Designing a minibinder against a Pocilloporidae EGF-like domain-containing protein

The surface covered by the binder centred on an exposed beta strand of the target, an EGF-like domain-containing protein from Pocilloporidae. Such a strand offers backbone groups for hydrogen bonding along its edges and side chains for packing on both faces.

Target sequence: MYVFCLPDIDECKINVCHHSASCTNTQGSYNCTCNPGYIGDGLNCEGRFGLFHAFQLVRATDPCHHYKNLSEANRKISAITNHSPTDLCDKELPDGWYRFVGAAGTKMPTEKETNYGCGATYSGRLKDAHPRVGNVVVPMTVCFDRFPDKCEKSKSISVKYCGSYYIYKLSKTPSCPYRYCGIN

Starting binder, 69 residues: SDWDAYLLESNDEGDEEVLKRIAREVVRGLPDNARGNIYERTLPDGRTAEIEVISQSPDVVTVIVYVSN

Co-folded model of the target and the binder:
Amino acid sequence: MYVFCLPDIDECKINVCHHSASCTNTQGSYNCTCNPGYIGDGLNCEGRFGLFHAFQLVRATDPCHHYKNLSEANRKISAITNHSPTDLCDKELPDGWYRFVGAAGTKMPTEKETNYGCGATYSGRLKDAHPRVGNVVVPMTVCFDRFPDKCEKSKSISVKYCGSYYIYKLSKTPSCPYRYCGIN
Amino acid sequence: SDWDAYLLESNDEGDEEVLKRIAREVVRGLPDNARGNIYERTLPDGRTAEIEVISQSPDVVTVIVYVSN
Repeated sequence: MYVFCLPDIDECKINVCHHSASCTNTQGSYNCTCNPGYIGDGLNCEGRFGLFHAFQLVRATDPCHHYKNLSEANRKISAITNHSPTDLCDKELPDGWYRFVGAAGTKMPTEKETNYGCGATYSGRLKDAHPRVGNVVVPMTVCFDRFPDKCEKSKSISVKYCGSYYIYKLSKTPSCPYRYCGIN
Repeated sequence: SDWDAYLLESNDEGDEEVLKRIAREVVRGLPDNARGNIYERTLPDGRTAEIEVISQSPDVVTVIVYVSN
């Protein structure tokens, strides 16, 4: 059911307001409102209190809100590899902040595994316990273990606790088959 | 921890980077609950800038910088 209505003229499409104002259509008319920092009736706007700049200041980008996901199921430490030529590795991993999510688990393991896991011959684990204090970037070490050898290779990384999850500043591994692994 | 400044609105074409630097300096030193406070700084050219805190949160602050003779 439609009620016949006369079309409203869209005055906002014909630039009726001042260039420093916002236009809003109303029934049968329009309304102009000066943008923040200006005073006037919207048809005329002048700078408030002379010359001004309005700024938004944002804390430097927090990596807790700007990271990439590691989500592959075969990245979980329980995944088994047979040392085939298709062994997985992170030699092409772009530098950046990462979070383990989904099928990959929620964090890097800290205990040595006795089996080959994570889809790679050299599975990476965090050498020491995760940080307990948030909002601090902590330099830490990843150990790459090859059964039975512990920490055969190591690499410096950064870790941050984001209040309910960890993020890791990772870079490419030196070669295959070294890989960063996840656990629940 | 430093601050990145982004222009929202302006009626002035000059000195944007100087005013960003002043705004960052003021915001670095803000006390808690500074909304509505006005801070004064002298620009390199001798003019006075007044910095009004419009809103404040731990990670985001909005200010208006007024410049007068």

In the starting complex, the binder's first and fourth strands paired with the target strand running from L51 to R59, while its first helix lay over target H53, F55 and L57. All structures here were computed, and every verdict on binding came from a prediction about the interface, not from a measurement. Each mutant added two mutations to the current lead, the best design up to that point, and was compared with it.

1. The first mutant changed E to L at position 16 and K to P at position 20, and it outperformed the starting design in silico. In the binder's helix, E16 had only grazed target H53 and F55, whereas L16 packed against F55 and V136. P20 kept the lysine's contact with target F55 and added N135 and V136. Elsewhere, binder A5 gained a backbone hydrogen bond to target V137. Nonpolar side chains probably suited this patch better than charged ones, though neither mutation was tested alone. Both were carried forward.

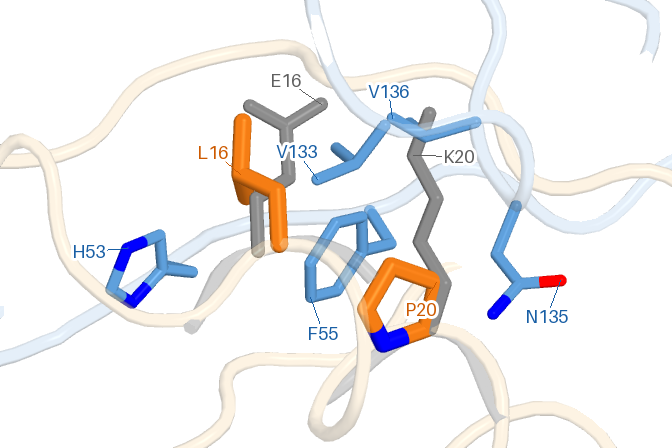
E to L at position 16 and K to P at position 20 are shown with the old binder laid onto the new pose, old side chains in gray, new ones in orange and target H53, F55, V133, N135 and V136 in blue. Each close-up shows one of several predicted models, with close polar atoms joined by dashes; the description keeps to bonds found in a majority of the models.

2. With D to L at position 4 and Y to T at position 6, the mutant outperformed the current lead in silico by a wide margin. On the first strand, D4 had formed a salt bridge with target K160 but also sat near the negative D62. L4 instead packed against target P63, V137 and K160. T6 kept its contact with target V137 and exchanged V58 for P139. Relief of charge repulsion and a better nonpolar fit plausibly contributed, and this mutant became the current lead.

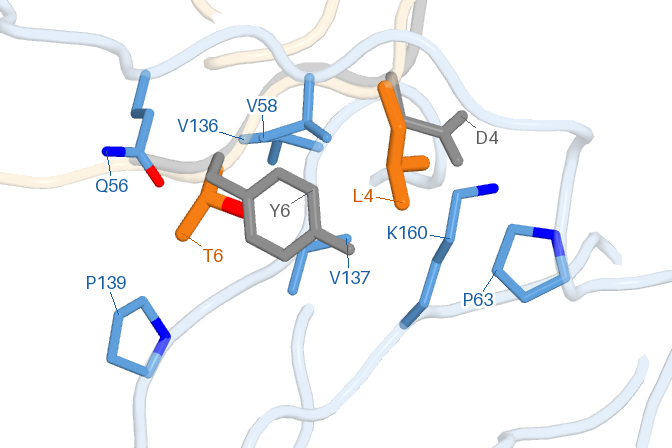
D to L at position 4 and Y to T at position 6 are shown with target Q56, V58, P63, V137, P139 and K160.

3. Changing E to N at position 17 and E to W at position 50 gave a mutant that greatly underperformed in silico. Helix residue E17 had hydrogen-bonded to target N135, and E50, on the third strand, had formed a salt bridge with target R48. Neither replacement held a lasting contact. Binder L4 also lost its packing, suggesting a disturbance that spread beyond the mutated sites.

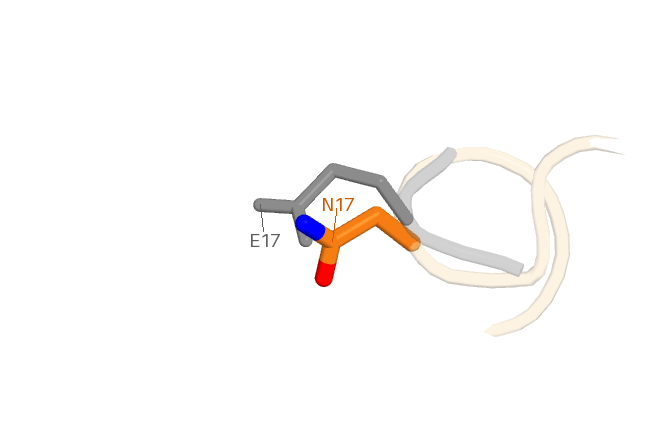
E to N at position 17 is shown with the old binder laid onto the new pose and no target residue near enough to draw.

4. Next came L to R at position 7 and R to N at position 24, which together underperformed severely in silico. Strand residue L7 had rested on target H53 and F55, and helix residue R24 on L57, with a hydrogen bond to the N135 backbone. The mutant could not be placed reliably on the target, so its contacts were unknown. Burying a charge beside F55 was one possible cause.

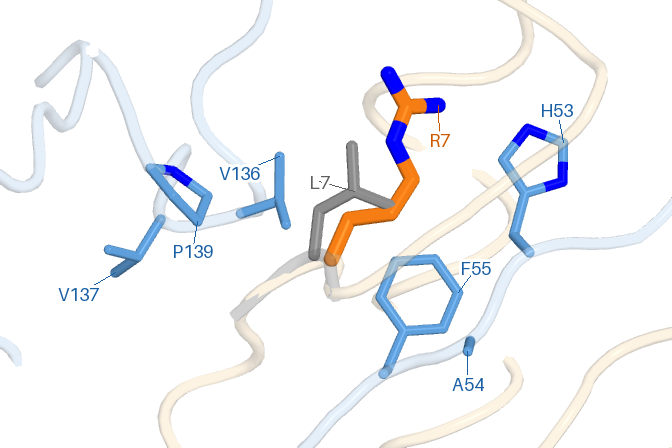
L to R at position 7 is shown with the mutant laid onto the earlier pose, near target H53, A54, F55, V136, V137 and P139.

5. The pairing of E to K at position 9 with E to K at position 17 roughly matched the current lead in silico. K9 preserved the first strand's contacts with target F52 and A54. K17 lost a side-chain hydrogen bond to target N135, kept the backbone one and reached V133. Neither site appeared to need a negative charge, and the current lead stayed.

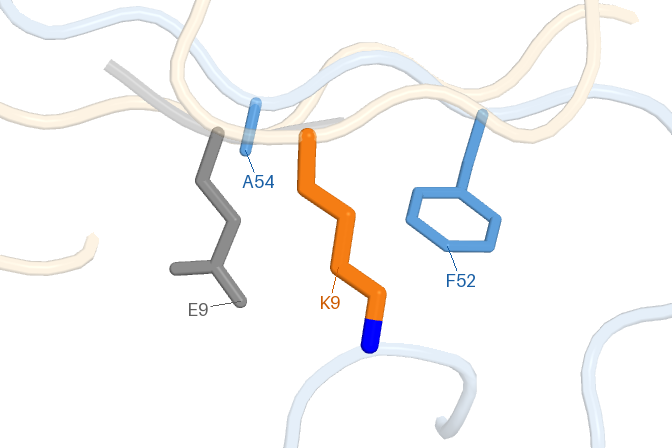
E to K at position 9 is shown beside target F52 and A54.

6. A mutant with L to E at position 4 and S to Y at position 10 underperformed in silico. E4 formed a salt bridge with target K160, but lost P63 and brought a negative charge back near D62. Y10 lay against target H53, as the serine had. The salt bridge seemingly did not repay the loss of leucine, although the tyrosine may have had its own cost.

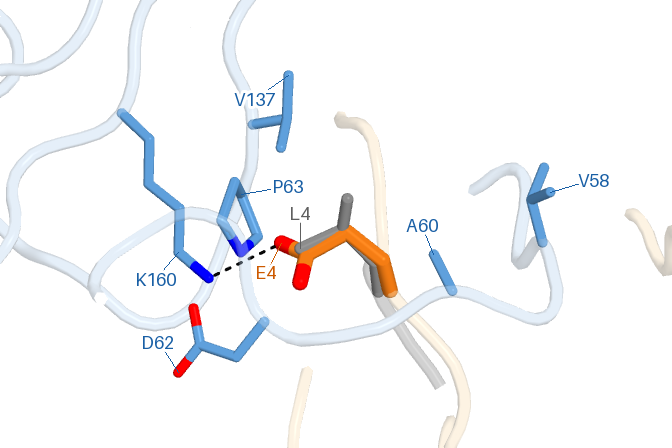
L to E at position 4 is shown among target V58, A60, D62, P63, V137 and K160.

7. When D to I at position 2 accompanied E to V at position 50, the design underperformed heavily in silico. In the opening loop, I2 retained the backbone hydrogen bond to target A60. V50 gave up the salt bridge with target R48, and binder L4 lost its packing against P63, V137 and K160. That indirect loss may have mattered, but the contacts did not reveal which mutation caused it.

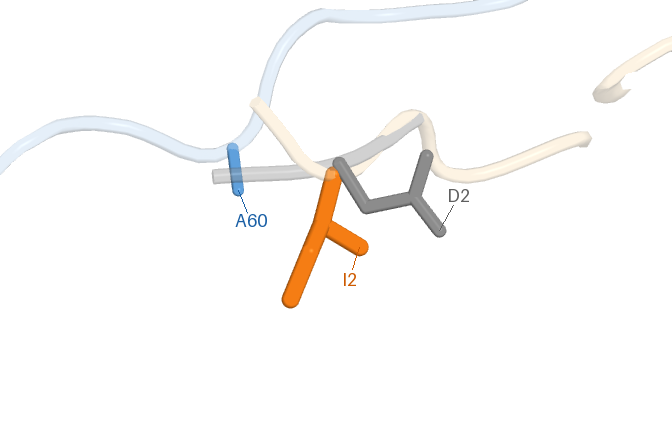
D to I at position 2 is shown beside target A60, with the old binder laid onto the new pose.

8. E to Q at position 50 and V to I at position 61 left performance about level in silico. I61, on the fourth strand, kept the backbone hydrogen bond to target L57, while Q50 lost the salt bridge with target R48. That bridge therefore seemed dispensable, and its loss alone was unlikely to explain mutants 3 and 7. Neither mutation was kept.

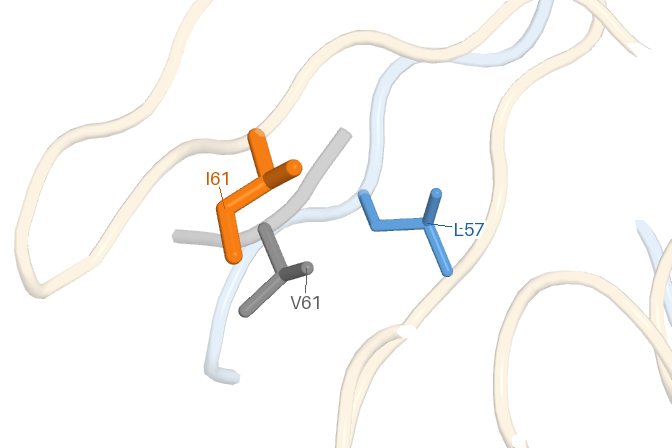
V to I at position 61 is shown beside target L57.

9. This mutant combined D to L at position 2 with A to M at position 5 and underperformed by a large margin in silico. D2 had bonded to the backbone of target A60, and A5 had packed against L57. No dependable arrangement of the new complex emerged. Methionine may have crowded the interface, though this was also the second poor result involving a hydrophobic residue at position 2.

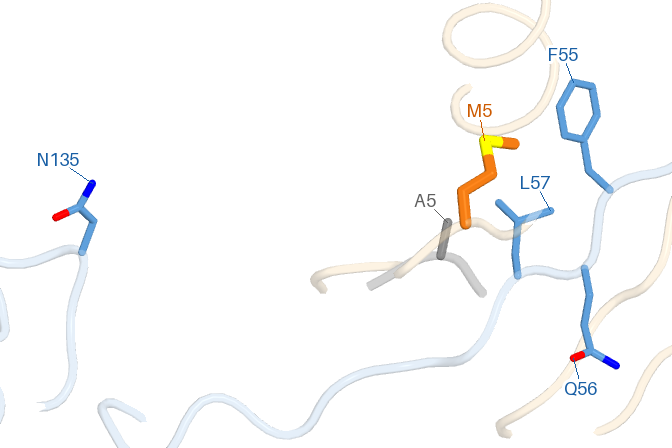
A to M at position 5 is shown with target F55, Q56, L57 and N135.

10. After W to Y at position 3 and L to E at position 4, the binder underperformed in silico. Y3 kept the tryptophan's packing along target L57, V58 and R59 and added a hydrogen bond to R59. E4 again lost target P63 and sat near D62 while bridging to K160. The resemblance to mutant 6 strengthened the inference that an acid suited position 4 poorly.

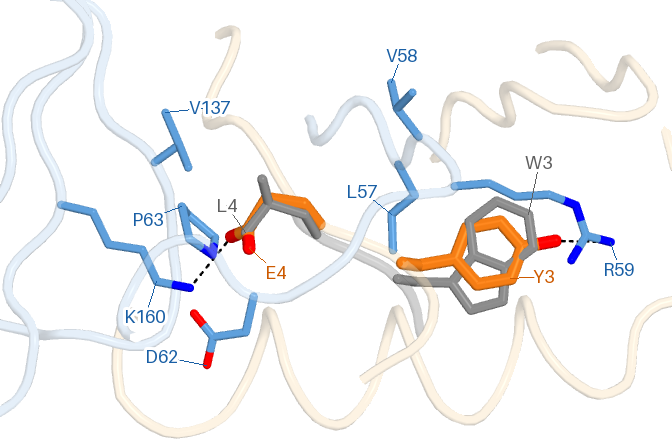
W to Y at position 3 and L to E at position 4 are shown with target L57, V58, R59, D62, P63, V137 and K160.

11. Introducing A to F at position 5 and V to L at position 60 made the design underperform in silico. F5 reached target F55 and V136 as well as L57, and L60, on the fourth strand, still touched Q56 and V58. However, binder T6, L16 and R24 lost their packing against target V137, V136 and L57, respectively. The ring may have made room for itself by displacing its neighbours.

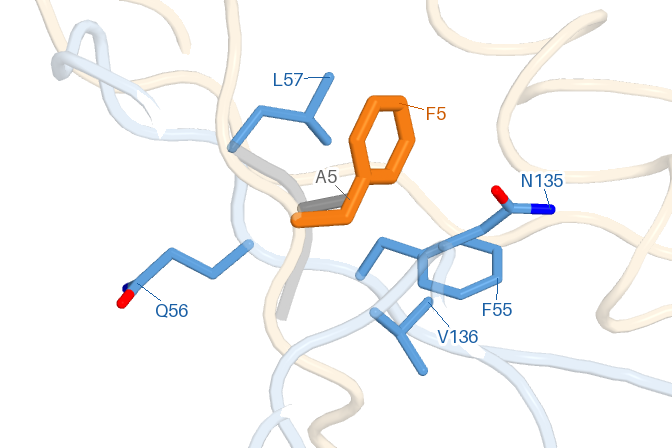
A to F at position 5 is shown among target F55, Q56, L57, N135 and V136.

12. The mutant carrying L to F at position 8 and E to M at position 50 underperformed in silico. On the first strand, F8 touched the same target residues as the leucine, A54, F55 and Q56. M50 traded the salt bridge with target R48 for packing against F49, while binder Y66 lost R48 and D12 stopped packing against H53. These exchanges did not point to a clear cause.

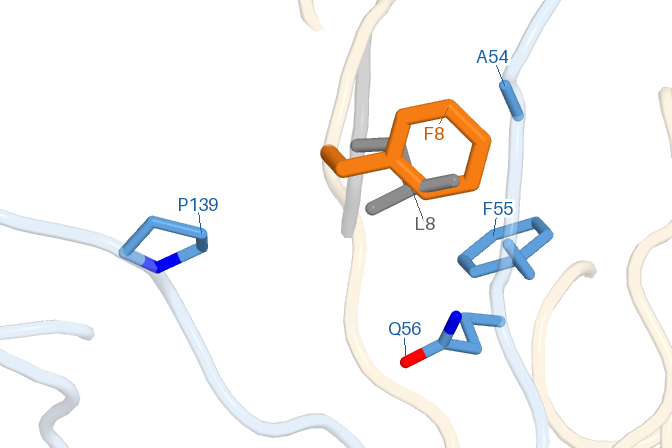
L to F at position 8 is shown with target A54, F55, Q56 and P139.

13. S to D at position 1 and A to V at position 5 together outperformed the current lead in silico. The binder's first residue only brushed target A60 and T61, before and after. V5 kept the alanine's contacts with target L57 and V137 and added F55. Valine favors strands and may have filled the space without the bulk of phenylalanine, although its effect was not isolated. Both mutations entered the current lead.

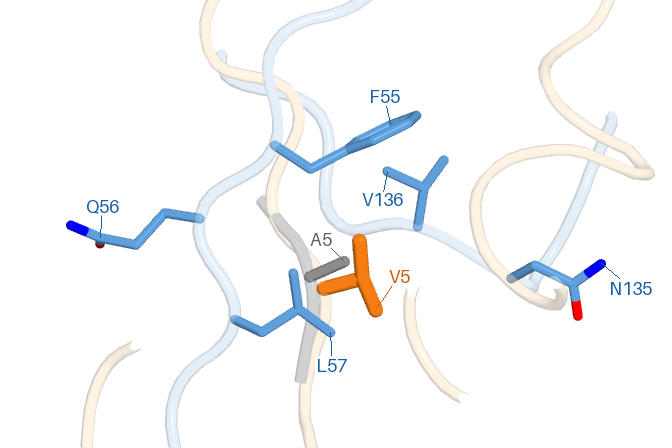
A to V at position 5 is shown among target F55, Q56, L57, N135 and V136.

14. With D to P at position 15 and R to K at position 21, the design underperformed sharply in silico. Loop position 15 made little contact in either form, and K21, in the helix, lost the arginine's packing against target N135. Binder L4 also lost target P63, V137 and K160. A stiffened loop or the missing helix contact could have shifted how the binder sat.

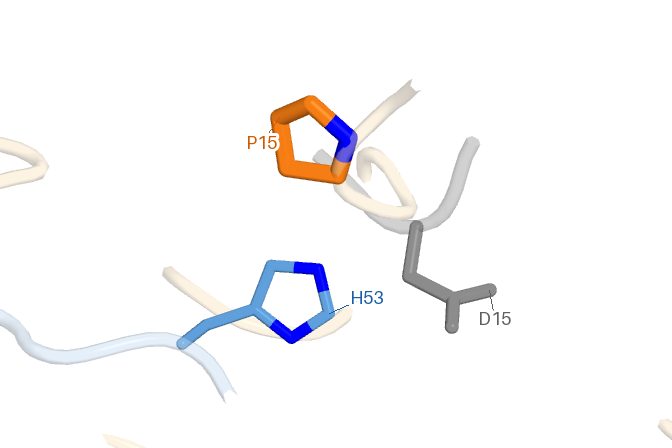
D to P at position 15 is shown near target H53, with the old binder laid onto the new pose.

15. Two loop mutations, N to S at position 11 and D to E at position 12, made no appreciable difference in silico. S11 preserved the hydrogen bonds to target G50 and F52 but no longer touched L51. E12 stayed against target L51 and lost a hydrogen bond to H53, while binder L16 regained V136. The loop apparently tolerated these conservative changes, which were not carried forward.

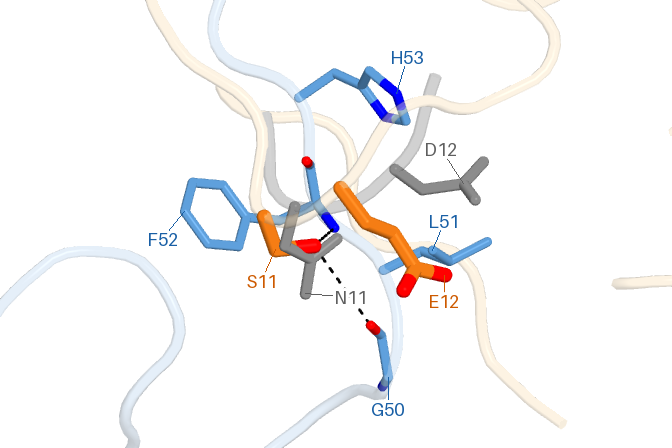
N to S at position 11 and D to E at position 12 are shown with target G50, L51, F52 and H53.

16. E to M at position 17, combined with Y to R at position 66, performed on a par with the current lead in silico. M17 retained the contacts with target V133 and N135. On the fourth strand, R66 packed against target F49 instead of R48 and F52, and binder V67 gained a backbone hydrogen bond to G50. Gains and losses may have cancelled, and the current lead stood.

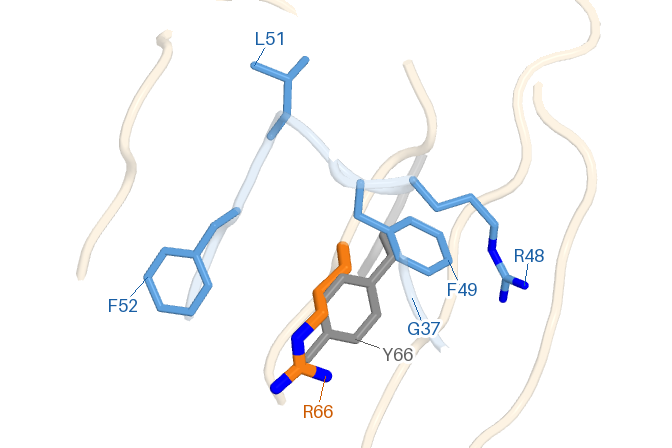
Y to R at position 66 is shown with target G37, R48, F49, L51 and F52.

17. L to D at position 4 and T to Y at position 6 restored two starting residues, and the mutant greatly underperformed in silico. D4 recovered the salt bridge with target K160 but lost the leucine's packing and lay near D62. Y6 touched target Q56, V58 and V137 but not P139. Both kept their backbone hydrogen bonds, pointing to side-chain fit as the difference, in agreement with mutant 2.

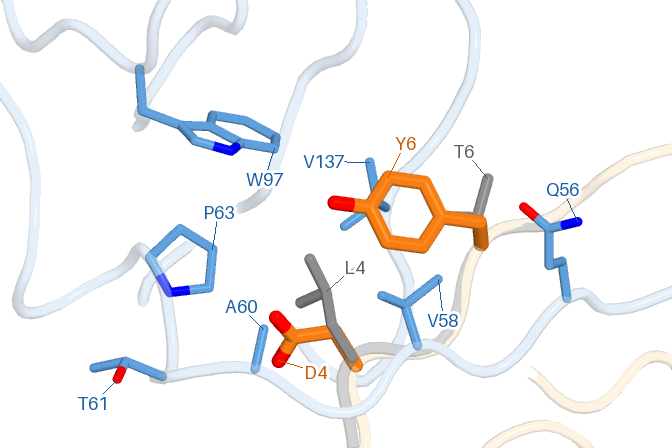
L to D at position 4 and T to Y at position 6 are shown with target Q56, V58, A60, T61, P63, W97 and V137.

The best design overall was mutant 13, which carried D1, L4, V5, T6, L16 and P20 from mutants 1, 2 and 13. It far outperformed the starting design in silico, and its interface was predicted with confidence.

Final binder: DDWLVTLLESNDEGDLEVLPRIAREVVRGLPDNARGNIYERTLPDGRTAEIEVISQSPDVVTVIVYVSN

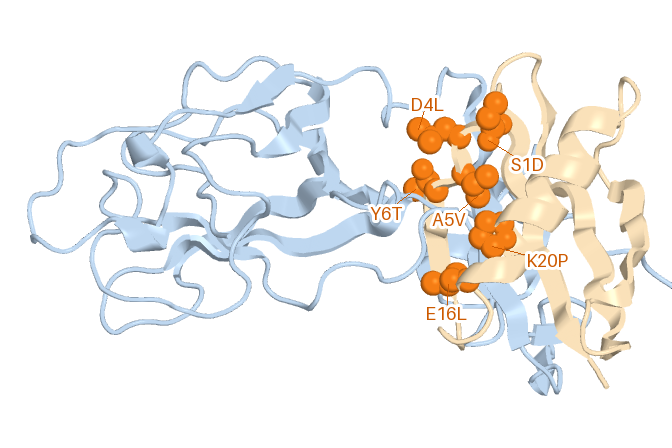
The whole final complex is shown with the target in pale blue, the binder in pale orange and side chains that differ from the start as orange spheres.

The predictions favored a binder that held target L51 to R59 between two strands, through backbone hydrogen bonds from binder positions 4, 6, 8 and 9 on one side and 61, 63, 65 and 67 on the other. Positions 5 and 7 also paired with target V137. Around this framework they favored nonpolar cover for target F55 and L57, supplied by binder residues including W3, L7, L16, L19, P20, V27, V63 and V65.

The best-supported preference, tested in both directions, was for leucine at position 4 together with threonine at position 6, facing target P63, V137, P139 and K160. Position 5 appeared to suit a compact hydrophobic residue such as valine. Positions 9, 11, 12, 17, 61 and 66 tolerated some substitution, and position 50 accepted glutamine.

Because mutations came in pairs, the features to avoid were less certain individually. The predictions disfavored designs with an acid at position 4, a bulky residue at 5, arginine at 7, proline at 15, or a hydrophobic residue at 2 or 50. Above all, they favored keeping the nonpolar packing of binder position 4, even at the price of a salt bridge.